The target is a zinc-responsive transcriptional regulator from Pirellulaceae, or possibly one domain of it. Its binding site is mostly helical and includes a short loop.

Target sequence: MSVDERQAKPRFIDMLRVGEAADFLGVCKETLRNWDRSGKLVPKRNPVTGYRYYKQEDLERFFKKVVEERGDA

The binder is a nanobody with this starting sequence: QVQLQESGGGLVQPGGSLRLSCTASESISSLLSMGWYRQISGKERELVARIANVSPDPDYSDSVKGRFTITRDNTKNTVYLQMNSLKRGDTAVYYCNAKSLEGSIFRHIWGQGTQVTVSS

Predicted starting complex, target first:
Amino acid sequence: MSVDERQAKPRFIDMLRVGEAADFLGVCKETLRNWDRSGKLVPKRNPVTGYRYYKQEDLERFFKKVVEERGDA
Amino acid sequence: QVQLQESGGGLVQPGGSLRLSCTASESISSLLSMGWYRQISGKERELVARIANVSPDPDYSDSVKGRFTITRDNTKNTVYLQMNSLKRGDTAVYYCNAKSLEGSIFRHIWGQGTQVTVSS
């Protein structure tokens, strides 16, 4: 099994497809697509399937960055 | 540890309006999102509307688009759901929901629920 095929590994559970990432952040999928197009939050591509995915840690980092920019942190 | 206090449910006629409120015990500017889900009798709890910390654009279910409006008031730690043009099919228990992130662990936090009944 190739390293790029994460579907069977425990680490794959922290890879979120667009719908799951939208759900994580509380936004609609179109918001994520707009952010991809604008470069604000860009997904990775699964090299085997070609599907967009987000690492949960990148979503957490993005959230924390937005909070810090408001001066809340 | 965040706690949610809901209000505003009740009985209304078809075509009527209600406004739900949900106040958080802590600053909502630190939550991932807040919103409402509903449970129609005999069905699973479903998203109605939510607003994320990281986006001003709300996410609505298709069944309520154009009729319901969610707003957030960070100074009052409160989210509101304005429900207009209510239909009998909107009868449900409405739950306030918040999503928090502590470290790398997130949790859904739920209110007690408030009944909305649309009936003539």

Residues are numbered sequentially along each chain, not by an antibody scheme. All structures and binding effects here are computed predictions, and none has been measured.

Initially, the binder's CDR2 covers the target's Gly26 loop and sets Val54 among the target's Leu25, Trp35, Phe62, Phe63 and Val66, while CDR3 reaches the target's Phe24 and Glu60. Each mutant is made from the best binder so far, called the template.

The first mutant carries L101Y, replacing a CDR3 leucine that rests against the target's Glu60 and Phe63. The predicted verdict on binding is strongly unfavorable. No reliable pose emerges; perhaps the long, rigid ring fits poorly in the leucine's place.

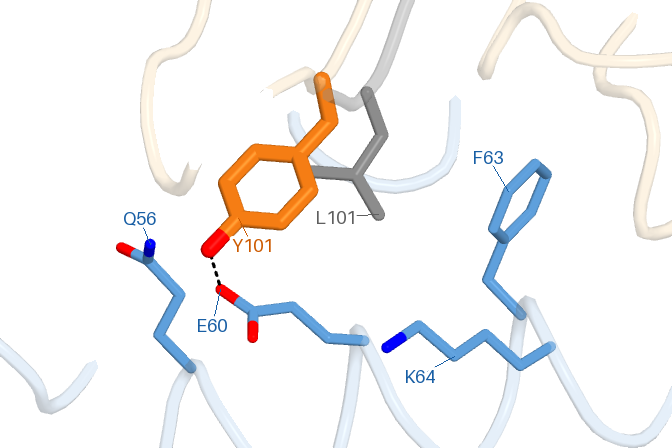
L101Y beside target Gln56, Glu60, Phe63 and Lys64, with the old side chain gray, the new one orange and target residues blue. Throughout, dashed lines are the polar contacts of just the one model drawn; the discussion ignores those that don't recur across predictions.

N53Y replaces a CDR2 asparagine that touches the target's Phe63 and hydrogen-bonds to its Arg70. Compared with the template, this mutant shows a gain in predicted affinity, and N53Y is carried forward. Tyr53 keeps the backbone hydrogen bond to Arg70 and spreads across the target's Phe63, Val66, Val67, Arg70 and Asp72. Covering this largely nonpolar patch probably outweighs losing the asparagine's side-chain bond and contacts elsewhere with the target's Leu25 and Gln56.

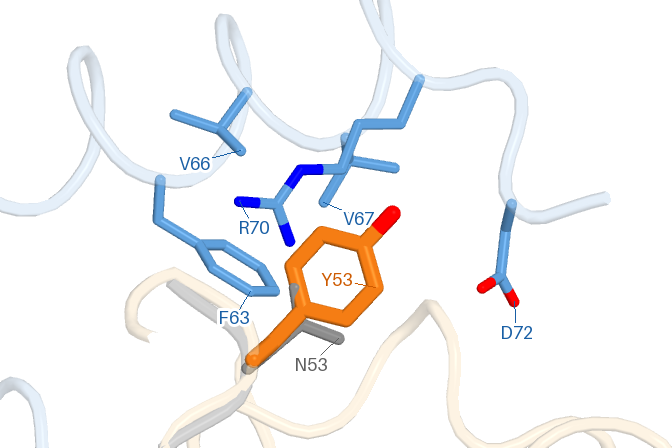
N53Y beside target Phe63, Val66, Val67, Arg70 and Asp72.

The next mutant combines Y53N, removing that ring, with S55D, against the target's Trp35, and H108E, at a CDR3 position without steady contact. It is predicted to bind worse. Asp55 hydrogen-bonds to the target's Thr31 and touches its Val27 and Trp35, but Asn53 gives up the tyrosine's broad coverage, a plausible cause of the decline.

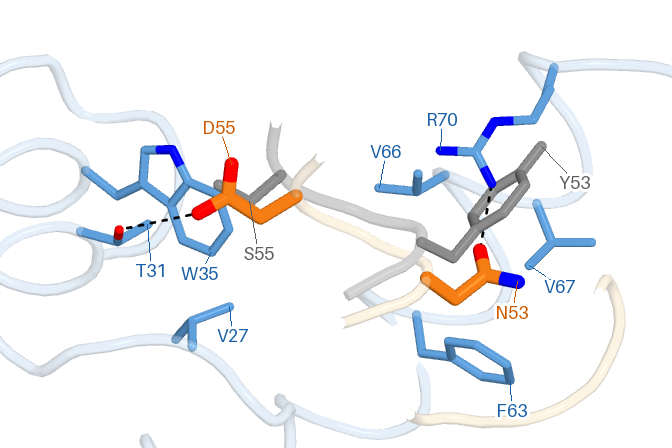
Y53N and S55D with target Thr31, Trp35, Phe63 and Arg70.

R50L and F106Y come together. The binder's Arg50 forms a salt bridge with the target's Asp23, lies on Gly26 and hydrogen-bonds to the Val27 backbone; its Phe106 touches the target's Phe24. Once both edits are made, the modelled interaction is severely undermined. No dependable pose remains, possibly because leucine cannot supply arginine's polar bonds.

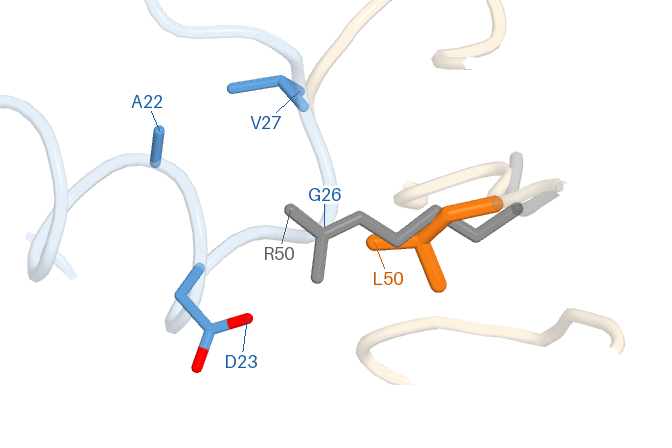
R50L laid onto the template's pose, near target Asp23, Gly26 and Val27.

L31R, I51N and A52K alter CDR1 and CDR2. Leu31 grazes the target's Phe63, while Ile51 skims and Ala52 rests on the target's Gly26. The combination is computed to be highly unfavorable for binding. The binder cannot be placed with confidence. Lysine may be too long to sit against the loop, although any of the edits could be responsible.

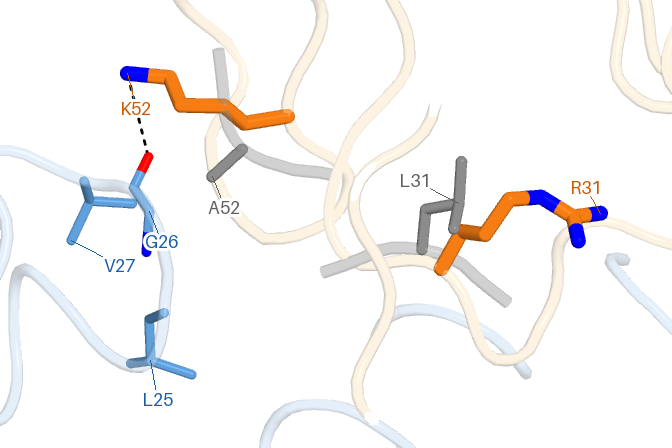
A52K and L31R with target Leu25, Gly26 and Val27.

L31I is paired with L101Y, changing the leucine that grazes the target's Phe63 and the one that lies against its Glu60 and Phe63. For this pair, the predicted verdict is unfavorable. Ile31 stays peripheral, while Tyr101 hydrogen-bonds to Glu60 but leaves Phe63. The new polar bond seems a poor exchange for nonpolar packing.

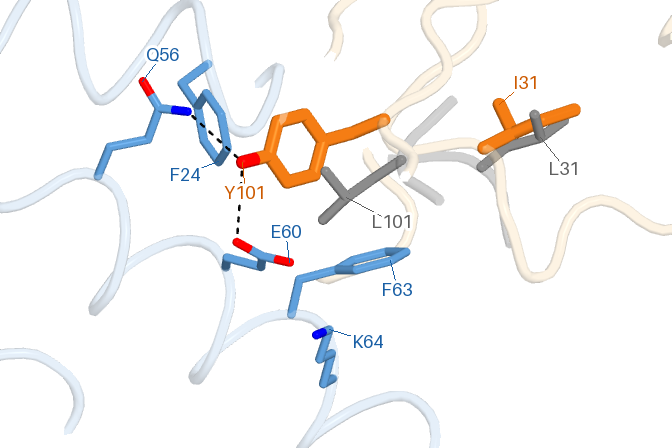
L101Y and L31I with target Phe24, Glu60 and Phe63.

L101I replaces the same CDR3 leucine with its isomer. Relative to the template, the mutant shows essentially no change in predicted affinity, and Leu101 stays. Ile101 still meets the target's Glu60 and Phe63, suggesting that aliphatic character and size matter more here than branching.

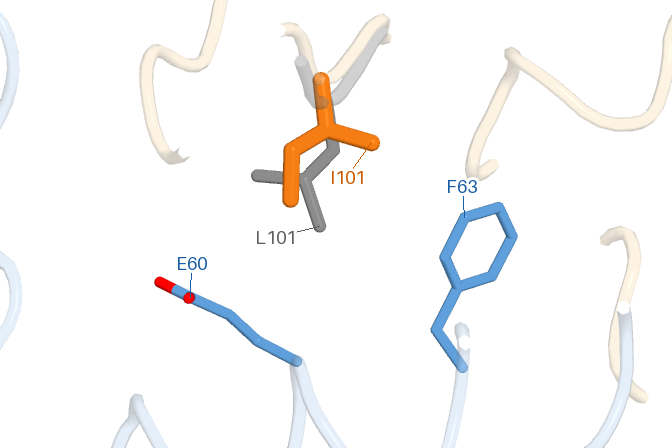
L101I near target Glu60 and Phe63, with the old binder laid onto the new pose.

A52S, Y53N and F106Y change residues lying on the target's Gly26, Phe63 helix and Phe24, respectively. This mutant is expected to bind about as well as the template, and is not adopted. Ser52 adds a hydrogen bond to the target's Leu25 backbone, Tyr106 stays on Phe24, and Asn53 retains only its backbone bond to the target's Arg70. One or both companion edits may offset the loss of Tyr53.

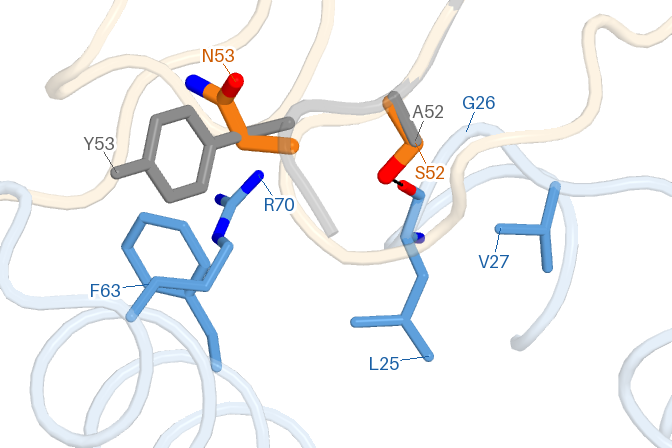
Y53N and A52S near target Leu25, Gly26, Phe63 and Arg70, with the old binder laid onto the new pose.

S55I replaces the CDR2 serine next to the target's Trp35. With this edit made, the predicted interaction is greatly weakened. There is no trustworthy pose to inspect, but a bulky, branched nonpolar group may crowd a spot suited to smaller polar ones.

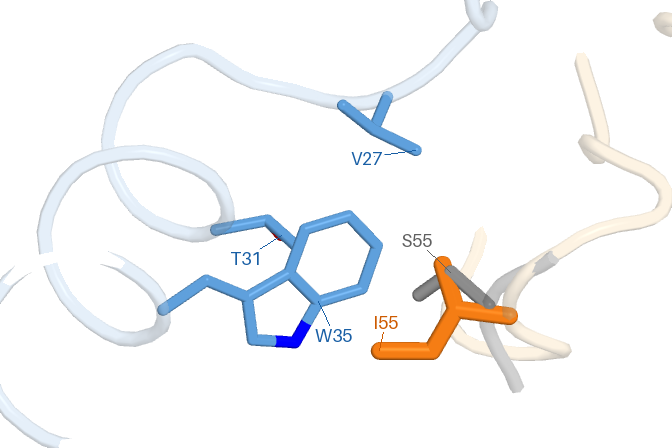
S55I beside target Val27, Thr31 and Trp35.

V54S and D59M both fall in CDR2. Val54 nestles among the target's Trp35, Phe62, Phe63 and Val66, and Asp59 lies against the target's Val27 and Cys28. The pair is predicted to be very unfavorable for binding, and yields no convincing complex. Serine would fill the hydrophobic pocket poorly, though its effect cannot be separated from the methionine's.

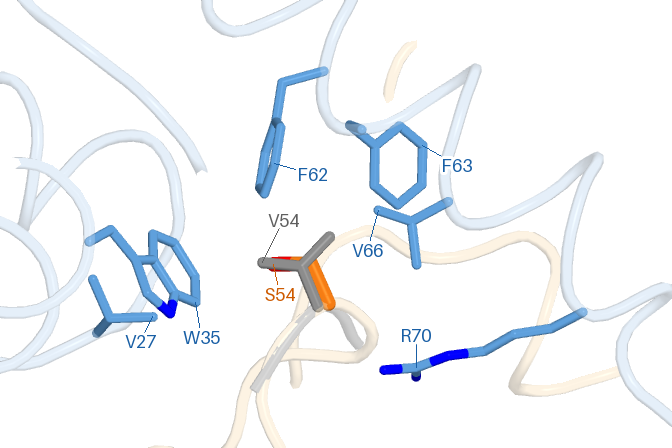
V54S laid onto the template's pose, among target Trp35, Phe62, Phe63 and Val66.

S33R changes a CDR1 serine that brushes the target's Leu25 and Gly26, while Y53F removes the hydroxyl from the ring on the target's Phe63 helix. The computed verdict on binding is strongly unfavorable, with no settled pose. Since phenylalanine keeps the ring, crowding by Arg33 is the likelier, though unproven, explanation.

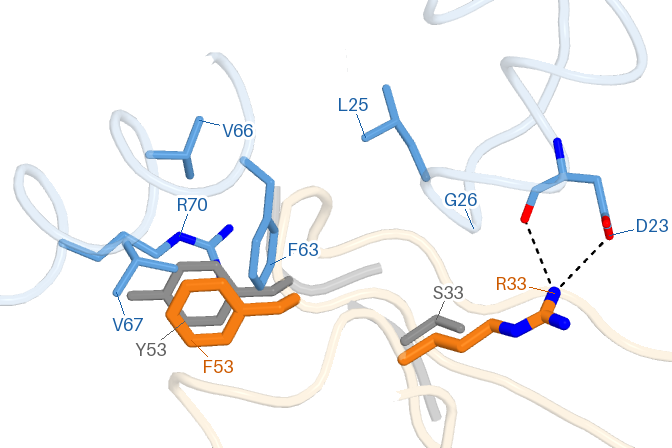
Y53F and S33R with target Leu25, Gly26, Phe63 and Arg70.

S33L alters that serine again, alongside R50K at the salt bridge to the target's Asp23. Against the template, this mutant shows a large loss of predicted affinity. Its contacts cannot be assigned reliably. Lysine keeps the charge but lacks arginine's hydrogen-bonding geometry, and leucine may crowd the target's loop; either could matter.

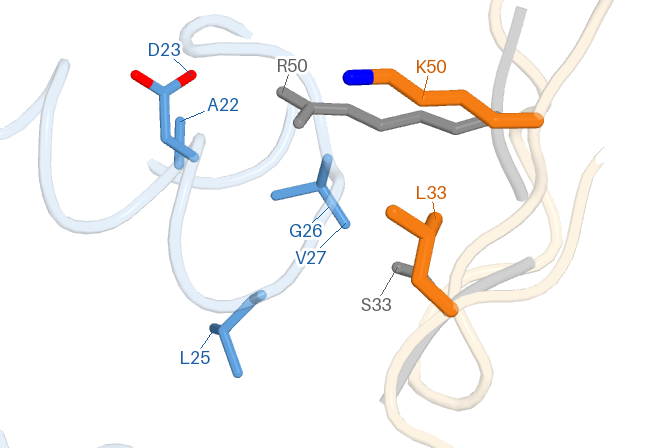
R50K and S33L with target Asp23, Leu25, Gly26 and Val27.

S55L and K99W replace the serine beside the target's Trp35 and a CDR3 lysine bonded to the target's Phe24 backbone. The mutant is predicted to bind far worse, and no clear pose is found. Leucine may share isoleucine's difficulty at position 55, but the large tryptophan could also be at fault.

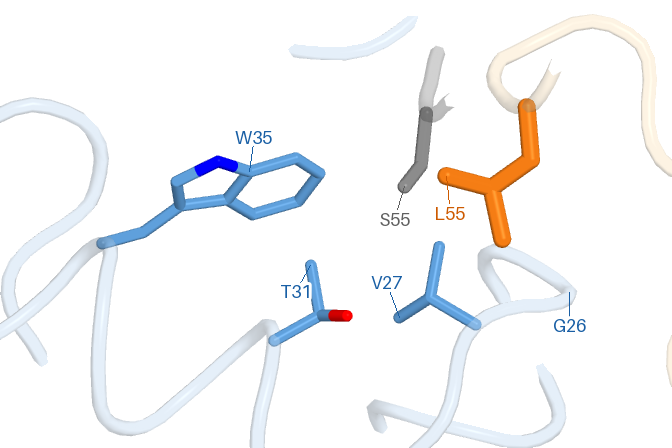
S55L beside target Gly26, Val27, Thr31 and Trp35.

R50L now appears alone, removing the arginine that engages the target's Asp23, Gly26 and Val27. Once it is made, the modelled interaction is severely undermined, leaving no credible pose. This edit therefore suffices without F106Y, supporting the inference that the polar bonds of Arg50 anchor the binder.

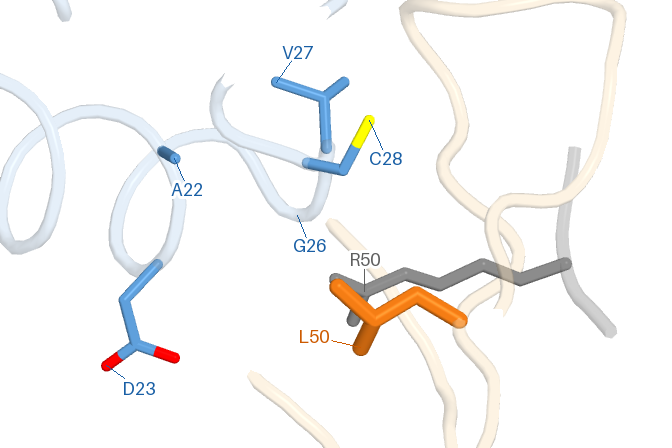
R50L beside target Asp23, Gly26, Val27 and Cys28.

S30Y changes a CDR1 serine just within reach of the target's Phe63, and H108K changes the histidine that lacks a steady partner. The pair is predicted to be favorable for binding, and both edits enter the template. Tyr30 lies on the target's Phe63 and Val67, while Lys108 makes no lasting contact, and the binder's Leu32 and Lys99 lose hold of the target's Phe24. Added aromatic packing may explain the gain, but neither edit is tested alone.

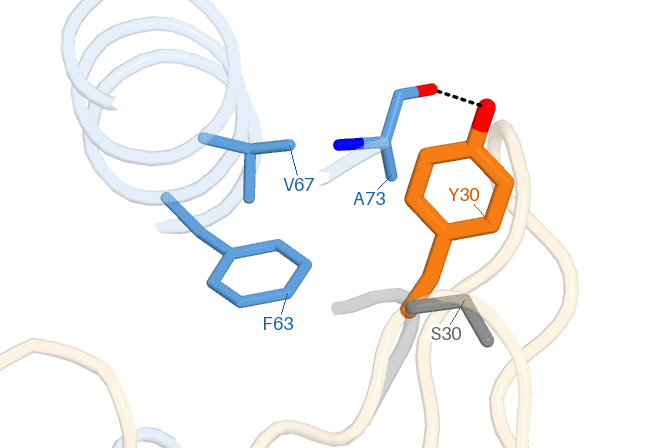
S30Y beside target Phe63, Val67 and Ala73.

S55D on its own replaces a serine that now only skims the target's Val27, Thr31 and Trp35. The predicted verdict is neutral, so the template stands. Asp55 settles against Val27 and Trp35 and hydrogen-bonds to Thr31; the cost of stripping water from its charge may cancel those gains.

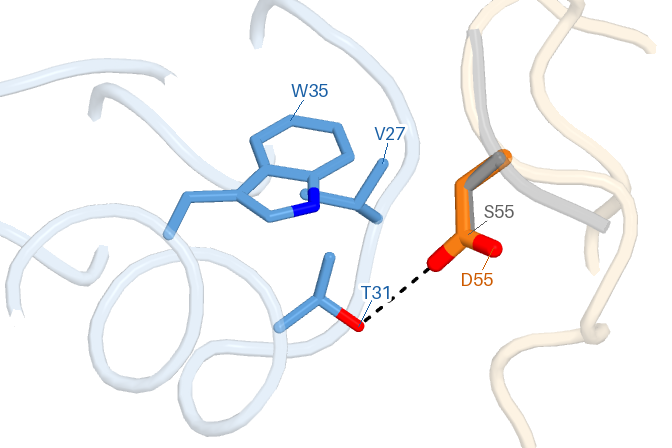
S55D beside target Val27, Thr31 and Trp35.

Another mutant joins S55D, at that same serine, with K99Q and E102R in CDR3. Lys99 currently bonds to the target's Asp23 backbone, and Glu102 has no steady contact. Compared with the template, the mutant gains predicted affinity, and all three edits are kept. Asp55 again bonds to the target's Thr31, and Gln99 bonds to the target backbone at both Asp23 and Phe24. The binder's Leu32 regains Phe24, while its Tyr30 leaves the target's Phe63. Because S55D alone is neutral, the gain probably involves Gln99 or the charge reversal at position 102, although Arg102 finds no steady partner.

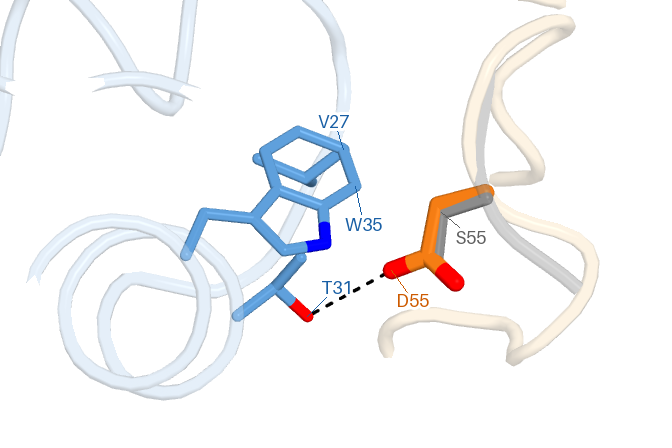
S55D in the combined mutant, with target Val27, Thr31 and Trp35.

This mutant is the best design overall. It carries S30Y, N53Y, S55D, K99Q, E102R and H108K, has a confidently modelled interface, and is predicted to bind far better than the starting nanobody.

Final sequence: QVQLQESGGGLVQPGGSLRLSCTASESISYLLSMGWYRQISGKERELVARIAYVDPDPDYSDSVKGRFTITRDNTKNTVYLQMNSLKRGDTAVYYCNAQSLRGSIFRKIWGQGTQVTVSS

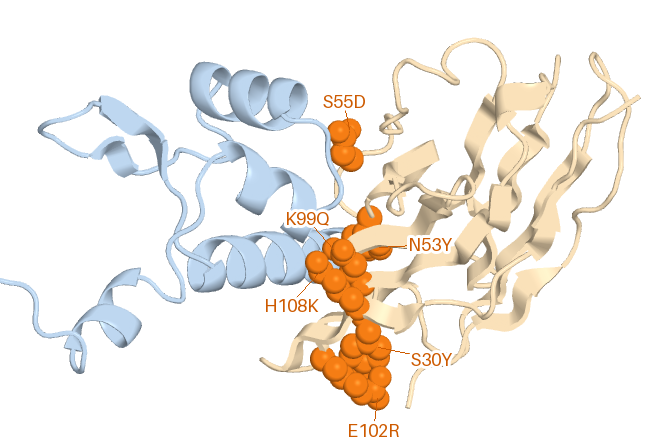
The whole final complex, with the target pale blue, the binder pale orange and side chains that differ from the start as orange spheres.

Against this target, the predictions favor an interface carried by CDR2: arginine at position 50 facing the target's Asp23, tyrosine at 53 along its Phe63 helix, and probably valine at 54 in the hydrophobic pocket. They accommodate small residues, alanine or serine, at 52 and compact polar ones, serine or aspartate, at 55. In CDR3 they favor leucine or isoleucine at 101 and are consistent with a hydrogen-bond donor such as glutamine at 99 and an aromatic ring at 106. Tyrosine at 30 may help, though it appears only alongside other edits.

The clearest things to avoid are leucine at binder position 50, bulky nonpolar groups at 55 and tyrosine at 101. Combined edits also argue, less directly, against serine at 54 and against large side chains at 33 and 52, where the target's Gly26 loop appears to leave little room.